Biochemist: The target is a polymerase nucleotidyl transferase domain-containing protein, with this sequence: MKEIKEITKKDVQDAEIYLYGSVVEGDYSIGLSDIDVAIVSDVFEDRNRKLEFFGKITKKFFDSPFEFHILTKKEWKMSKRFIRKYRRLDLIT

The starting minibinder is: SLEEEFNKMSAKRAAKMFIEGGKYLKKVIKKAKDTEDNRIFIKLAIRYFKLLEKVLKLIQKDPGNKDLLFRYLFLYQEFMKLIELLRRLNQ

Predicted structure:
């Protein structure tokens, strides 16, 4: 988790990082892994920035327990309608 | 937008997306150069595609389930990001 924050904040200083998925929610979750990680910033309205960051972090944490979601604030707001419980990583903003 | 795409979701659309996704996956696998990055992204894309099939089968058993439809769309968009990365790396 510390490494995820460090890599993210170095590239996208204003990013918010949220944890959810079956480990956090306590529900059976359908996904690649037990931990969903939403990385949220409006810099990701630029699709090139979104794809570059997605490739970087997914490759870095290949075969990890994490499934990464690179989202704008609007996308995160929509996604929260379907997330029962989430935690925000430590605030270093 | 994600919300606009979600409003279009149905069991029928999910099945069509799965067929289209399979075609995209086959094409990127055939064109990919033998590099470590391509191997990683192909392996992940295959894992996402198998997961999409699992969710699609659940949707077919419960077609009005909005949570399954949303999860399918969300996973499909992650899958397509991998497809797009593979296309860009192998242009």
């Amino acid at each position: 988790m510390k490494e995820i924050k460090e890599i993210t904040k170095k590239d996208v200083q204003d990013a918010e990082i949220y944890l959810y998925g079956s480990v956090v929610e306590g529900d059976y979750s359908i996904g690649l892994s037990d931990i969903d990680v939403a990385i949220v910033s409006d810099v990701f309205e630029d699709r090139n920035r979104k794809l570059e960051f997605f490739g970087k972090i997914t490759k870095k944490f290949f075969d990890s327990p994490f499934e990464f979601h690179i989202l704008t604030k609007k996308e995160w707001k929509m996604s929260k309608r379907f997330i029962r419980k989430y935690r925000r990583l430590d605030l270093i903003t | 937008s994600l919300e606009e795409e979600f409003n279009k979701m149905s069991a029928k659309r999910a099945a069509k997306m799965f067929i289209e996704g399979g075609k995209y996956l086959k094409k990127v696998i055939k064109k990919a150069k033998d590099t470590e990055d391509n191997r990683i992204f192909i392996k992940l894309a295959i894992r996402y595609f198998k997961l999409l099939e699992k969710v699609l089968k659940l949707i077919q058993k419960d077609p009005g389930n909005k949570d399954l439809l949303f999860r399918y769309l969300f996973l499909y968009q992650e899958f397509m990001k991998l497809i797009e990365l593979l296309r860009r790396l192998n242009q």

Structural biologist: Every structure and binding outcome here comes from prediction rather than measurement.

Biochemist: What consequence does the binder substitution F70L have for binding?

Structural biologist: Essentially none is predicted, so the start remains our baseline. In helix 4, F70 rests against target M78, S79 and F82. Leucine keeps M78 and F82, while binder F74 picks up S79 and leaves target H69. Binder E3 also loses its salt bridge to target R81. A smaller hydrophobe seems sufficient here.

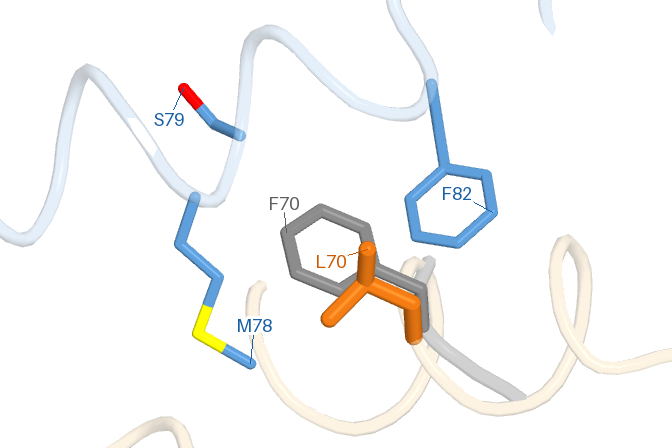
Binder F70L beside target M78, S79 and F82, with the old side chain gray, the new one orange and target residues blue. The close-ups each come from a single predicted structure, whose polar contacts are dashed; only those that persist from model to model count as bonds in the text.

Biochemist: How would binding shift if the binder took on L85E?

Structural biologist: It would likely weaken sharply, so we keep leucine. L85, in helix 4, lies against target L51 and F54, and the variant has no reliable docked arrangement. Pressing a carboxylate onto those nonpolar side chains probably strips away its water with nothing in return.

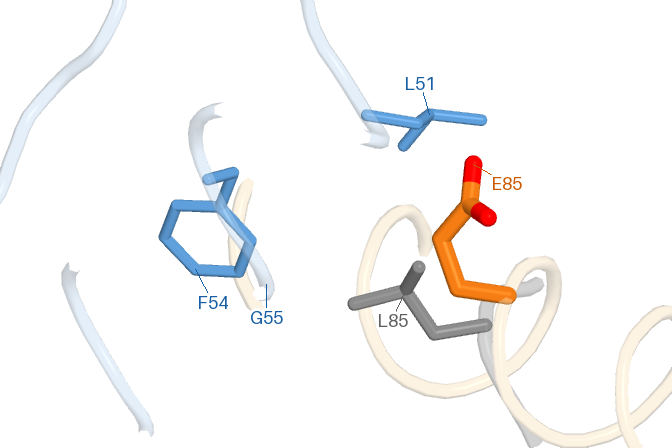
L85E overlaid on the baseline pose, with target L51, F54 and G55.

Biochemist: Does L82E sacrifice binding strength?

Structural biologist: Yes, a great deal in the prediction, and it is dropped. L82 sits a helical turn from binder L85 and also touches target F54. With glutamate, the binder cannot be placed with confidence, which again suggests that this aromatic patch needs nonpolar cover.

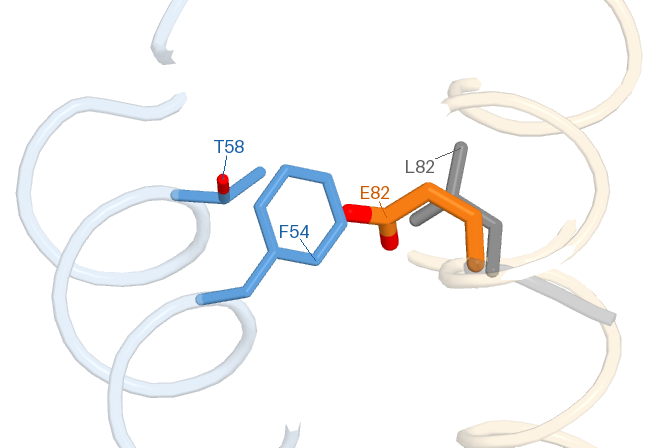
L82E overlaid on the baseline pose, with target F54 and T58.

Biochemist: Does L2K hurt binding?

Structural biologist: Yes, predicted binding suffers badly, so L2 stays. This helix 1 leucine contacts target E75 and M78. Lysine might look like a partner for E75, but no convincing complex emerges. I infer that hydrophobic contact with M78 matters more than a possible charge pair.

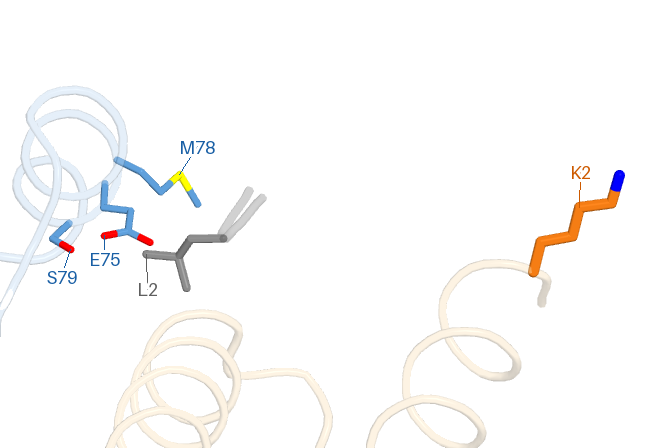
L2K overlaid on the baseline pose, with target E75, M78 and S79.

Biochemist: What does D37L do to binding?

Structural biologist: Computed binding becomes much weaker, and the baseline stands. D37, in helix 3, forms a salt bridge with target K59. Leucine cannot supply that attraction, and the variant's placement is uncertain. This spot apparently calls for charge complementarity.

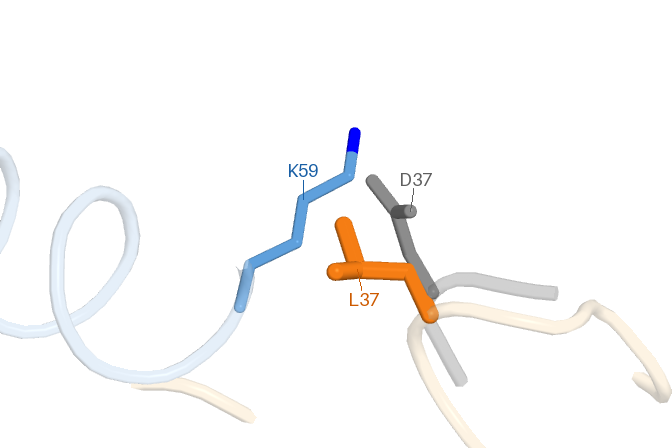
D37L with target K59.

Biochemist: How would binding shift with E3K and L85F together?

Structural biologist: It is expected to weaken greatly, so neither is kept. Binder E3 touches target M78 and pairs with R81, which lysine could repel. Phenylalanine at 85 could crowd target L51 and F54. With no dependable pose and neither substitution tested alone, I can't divide the blame.

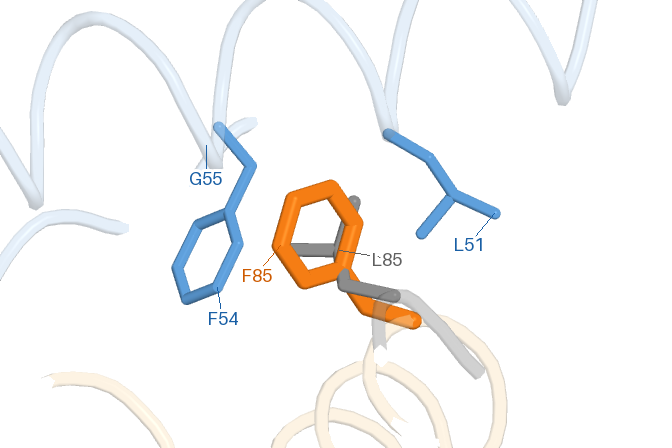
L85F with target L51, F54 and G55.

Biochemist: Does R88T cost any binding strength?

Structural biologist: Yes, predicted strength falls, and we retain arginine. Near the end of helix 4, R88 hydrogen-bonds to target N48, whereas threonine makes no consistent contact with the target. It is probably too short to span the gap.

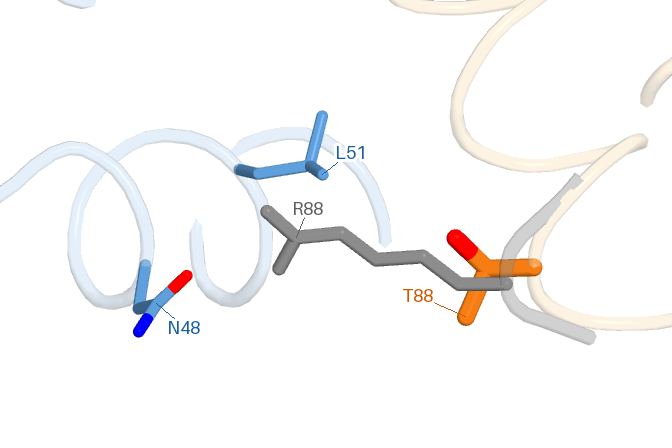
R88T with target N48 and L51.

Biochemist: Does R71H harm binding?

Structural biologist: No, modelled binding is essentially unchanged, and the baseline keeps R71. Both side chains lean on target I30 from helix 4, so that contact doesn't seem to require arginine's length or charge.

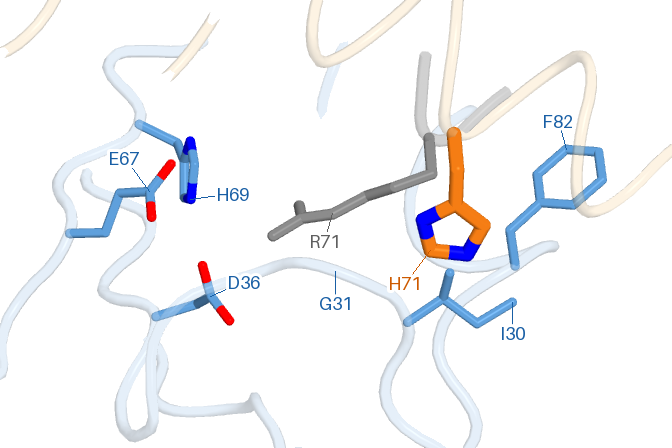
R71H with target I30, G31, D36, E67, H69 and F82.

Biochemist: What follows from combining L82Q and E84Q?

Structural biologist: Predicted binding becomes far weaker, and both are discarded. In the baseline, L82 meets target F54, while E84 touches target L51 and forms a salt bridge with target R47. The glutamines make one site polar and the other neutral, and no trustworthy pose remains. That echoes L82E, although this step doesn't isolate position 82.

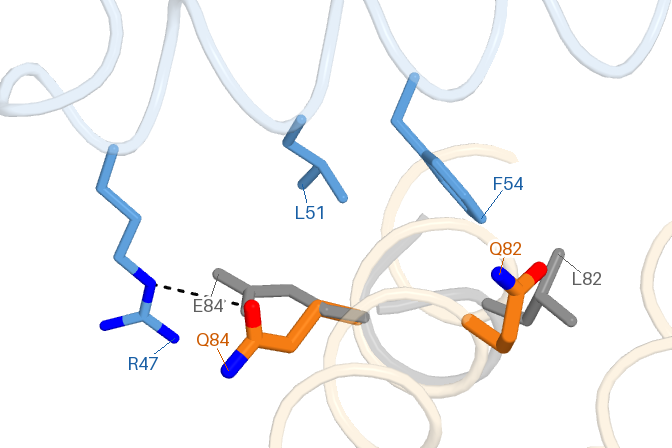
E84Q and L82Q with target R47, L51 and F54.

Biochemist: How would binding respond to F6L plus R88N?

Structural biologist: It would likely drop steeply, so neither carries forward. F6, in helix 1, nestles against target M78 and F82, and R88 reaches target N48. Both replacements are smaller and may fall short of their partners, but the complex is too uncertain to show which matters more.

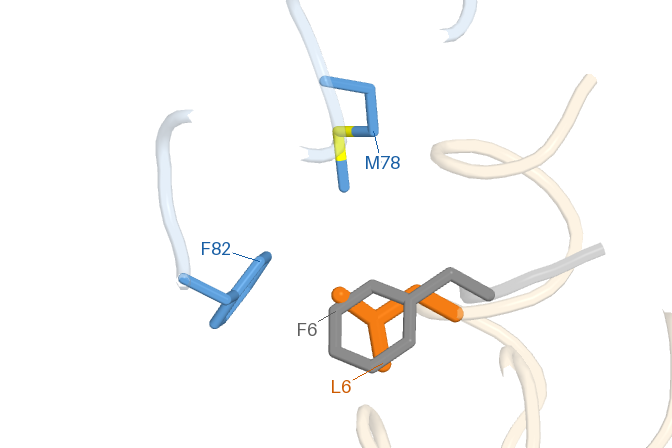
F6L with target M78 and F82.

Biochemist: Does the binder's R47W sacrifice strength?

Structural biologist: Yes, the computed loss is large, and arginine stays. From helix 3, it only grazes target L32 and D63, so its contacts don't explain why the variant lacks a credible pose. Tryptophan's bulk or the missing positive charge could be responsible.

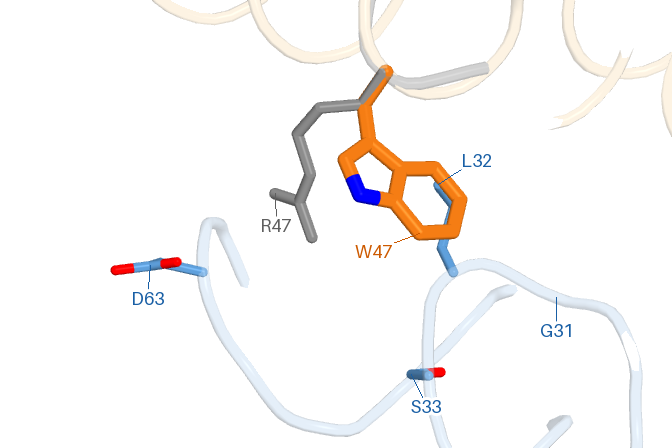
Binder R47W overlaid on the baseline pose, with target G31, L32, S33 and D63.

Biochemist: Does D67R hurt binding?

Structural biologist: No, it is predicted to help greatly, and this variant becomes the baseline. In helix 4, D67 hardly reaches target F82. Arginine lies against target Y28 and F82, hydrogen-bonding to Y28 and to the F82 backbone. Its length and hydrogen-bond donors probably let it use surface that aspartate cannot. Elsewhere, binder R47 gains a salt bridge to target D63, and binder K81's charge is no longer close to that of target K50.

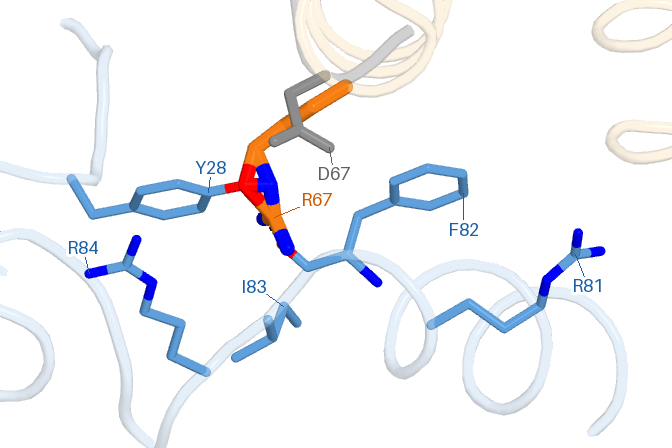
D67R with target Y28, R81, F82, I83 and R84.

Biochemist: What consequence does F74W have?

Structural biologist: Modelled binding becomes weaker, so F74 remains. From helix 4, it touches H69 and L71 on a target strand. Tryptophan keeps those and adds Y20, S79 and I83. However, binder R47 loses target L32 and D63, binder L51 loses target G31, and binder K81 again approaches the like charge of target K50. The larger ring may gain local contact by disturbing the wider fit.

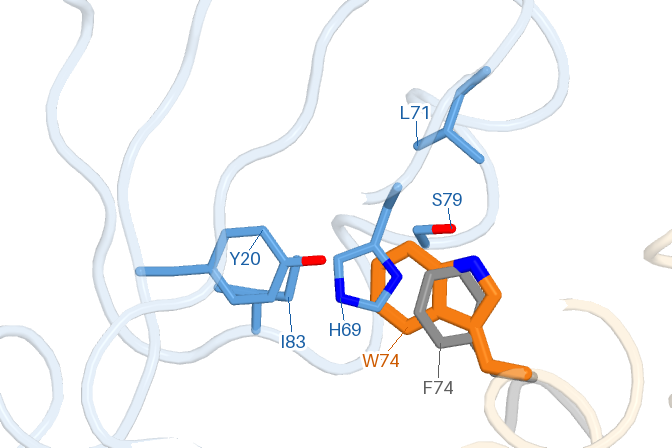
F74W with target Y20, H69, L71, S79 and I83.

Biochemist: How would binding shift if the binder took on L51K?

Structural biologist: It is predicted to strengthen, and K51 joins R67 in the baseline. This helix 3 position trades contact with target G31 and L32 for a salt bridge to target E67. Binder R47 exchanges its D63 bridge for a hydrogen bond to the target's F62 backbone, and both it and binder Y48 leave target L32. Binder L58 gains target I30, and R67 gains target R84. The new charge pair and this resettling plausibly outweigh the losses.

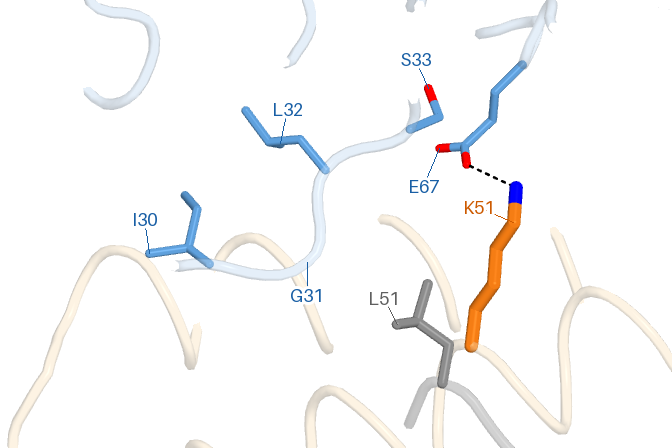
Binder L51K with target I30, G31, L32, S33 and E67.

Biochemist: Does E78K give up binding strength?

Structural biologist: Yes, according to the prediction, so it is set aside. E78, in helix 4, contacts target F54 and H69 and hydrogen-bonds to the latter. Lysine still touches both but swaps that bond for a salt bridge to target E67. Binder L68 also loses target I30, and binder R71 loses its hydrogen bond to the target's G31 backbone. Since K51 already pairs with E67, another partner may not repay those losses.

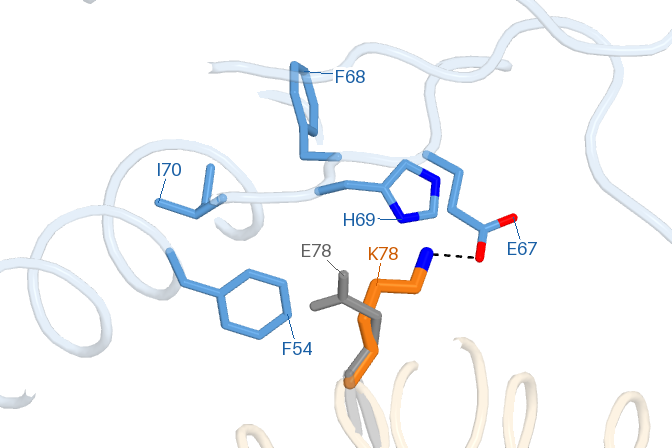
E78K with target F54, E67, F68, H69 and I70.

Biochemist: Do L2I and F70H together hurt binding?

Structural biologist: No, computed binding is about the same, and the baseline is unchanged. Isoleucine preserves the contacts with target E75 and M78, consistent with position 2 preferring a hydrophobe. Histidine holds target S79 and F82 but gives up M78. Binder E3 also leaves M78, F74 leaves target H69, and binder E78 nears the like charge of target E67. The interface appears to absorb these shifts.

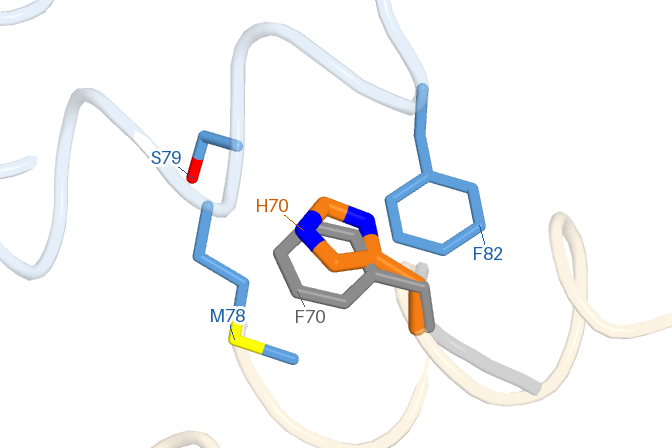
F70H with target M78, S79 and F82.

Biochemist: What effect do K81M and L82F have together?

Structural biologist: Predicted binding becomes stronger, and both are kept. Methionine retains lysine's contacts with target K50, L51 and F54 without carrying a positive charge beside K50. Phenylalanine keeps target F54 and extends to T58. Fuller nonpolar coverage probably helps, though neither substitution can be credited alone. The gain comes despite binder L68 losing target I30, binder R71 losing a salt bridge to target D36, and binder E78 approaching target E67.

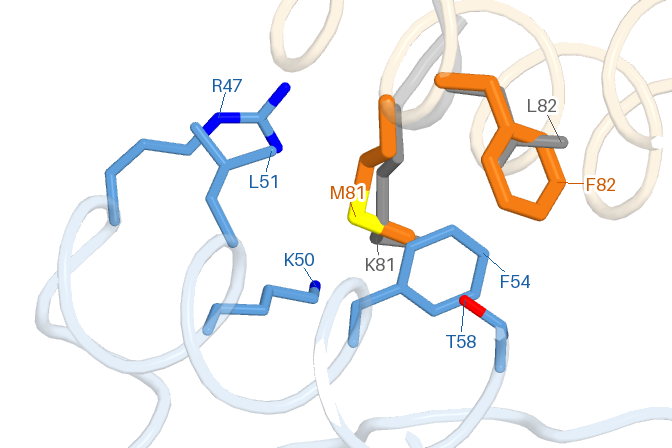
K81M and L82F with target R47, K50, L51, F54 and T58.

Biochemist: Which design comes out best overall?

Structural biologist: The one carrying L51K, D67R, K81M and L82F. It has a confidently modelled interface and is predicted to bind far better than the start: SLEEEFNKMSAKRAAKMFIEGGKYLKKVIKKAKDTEDNRIFIKLAIRYFKKLEKVLKLIQKDPGNKRLLFRYLFLYQEFMMFIELLRRLNQ

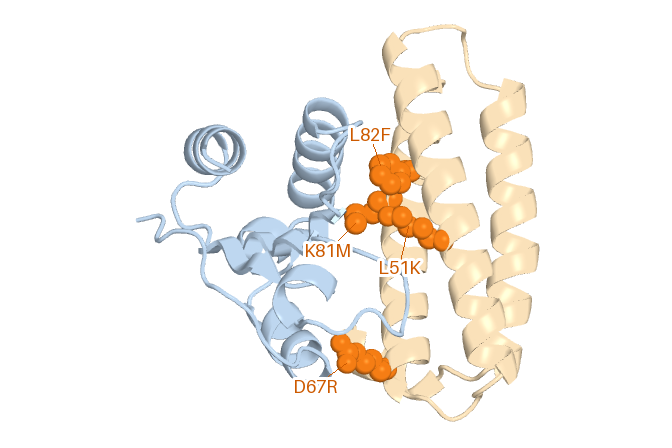
The whole final complex, with the target pale blue, the binder pale orange and side chains that differ from the start as orange spheres.

Biochemist: So what does this target want from a binder?

Structural biologist: The predictions favor nonpolar side chains at binder positions 81, 82 and 85, covering the target helix that bears L51 and F54. Around target M78 and F82, they favor an aliphatic residue at 2, alongside binder F6 and a more tolerant position 70. Binder I40 and L44 cover target F62, and phenylalanine suits position 74 better than tryptophan.

Around those patches, they favor polar side chains with suitable charge and reach: binder D37 for target K59, K51 for target E67, E78 for target H69, R88 for target N48, and R47 for the target's F62 backbone. Arginine is preferred to aspartate at 67, where it stays against target F82, although its polar partner in the final model is target E25.

They disfavor glutamate at 82 or 85, lysine at 2 or 78, leucine at 37, a short side chain at 88, and tryptophan at 47 or 74. An added contact has to be weighed against what it displaces across the rest of the interface.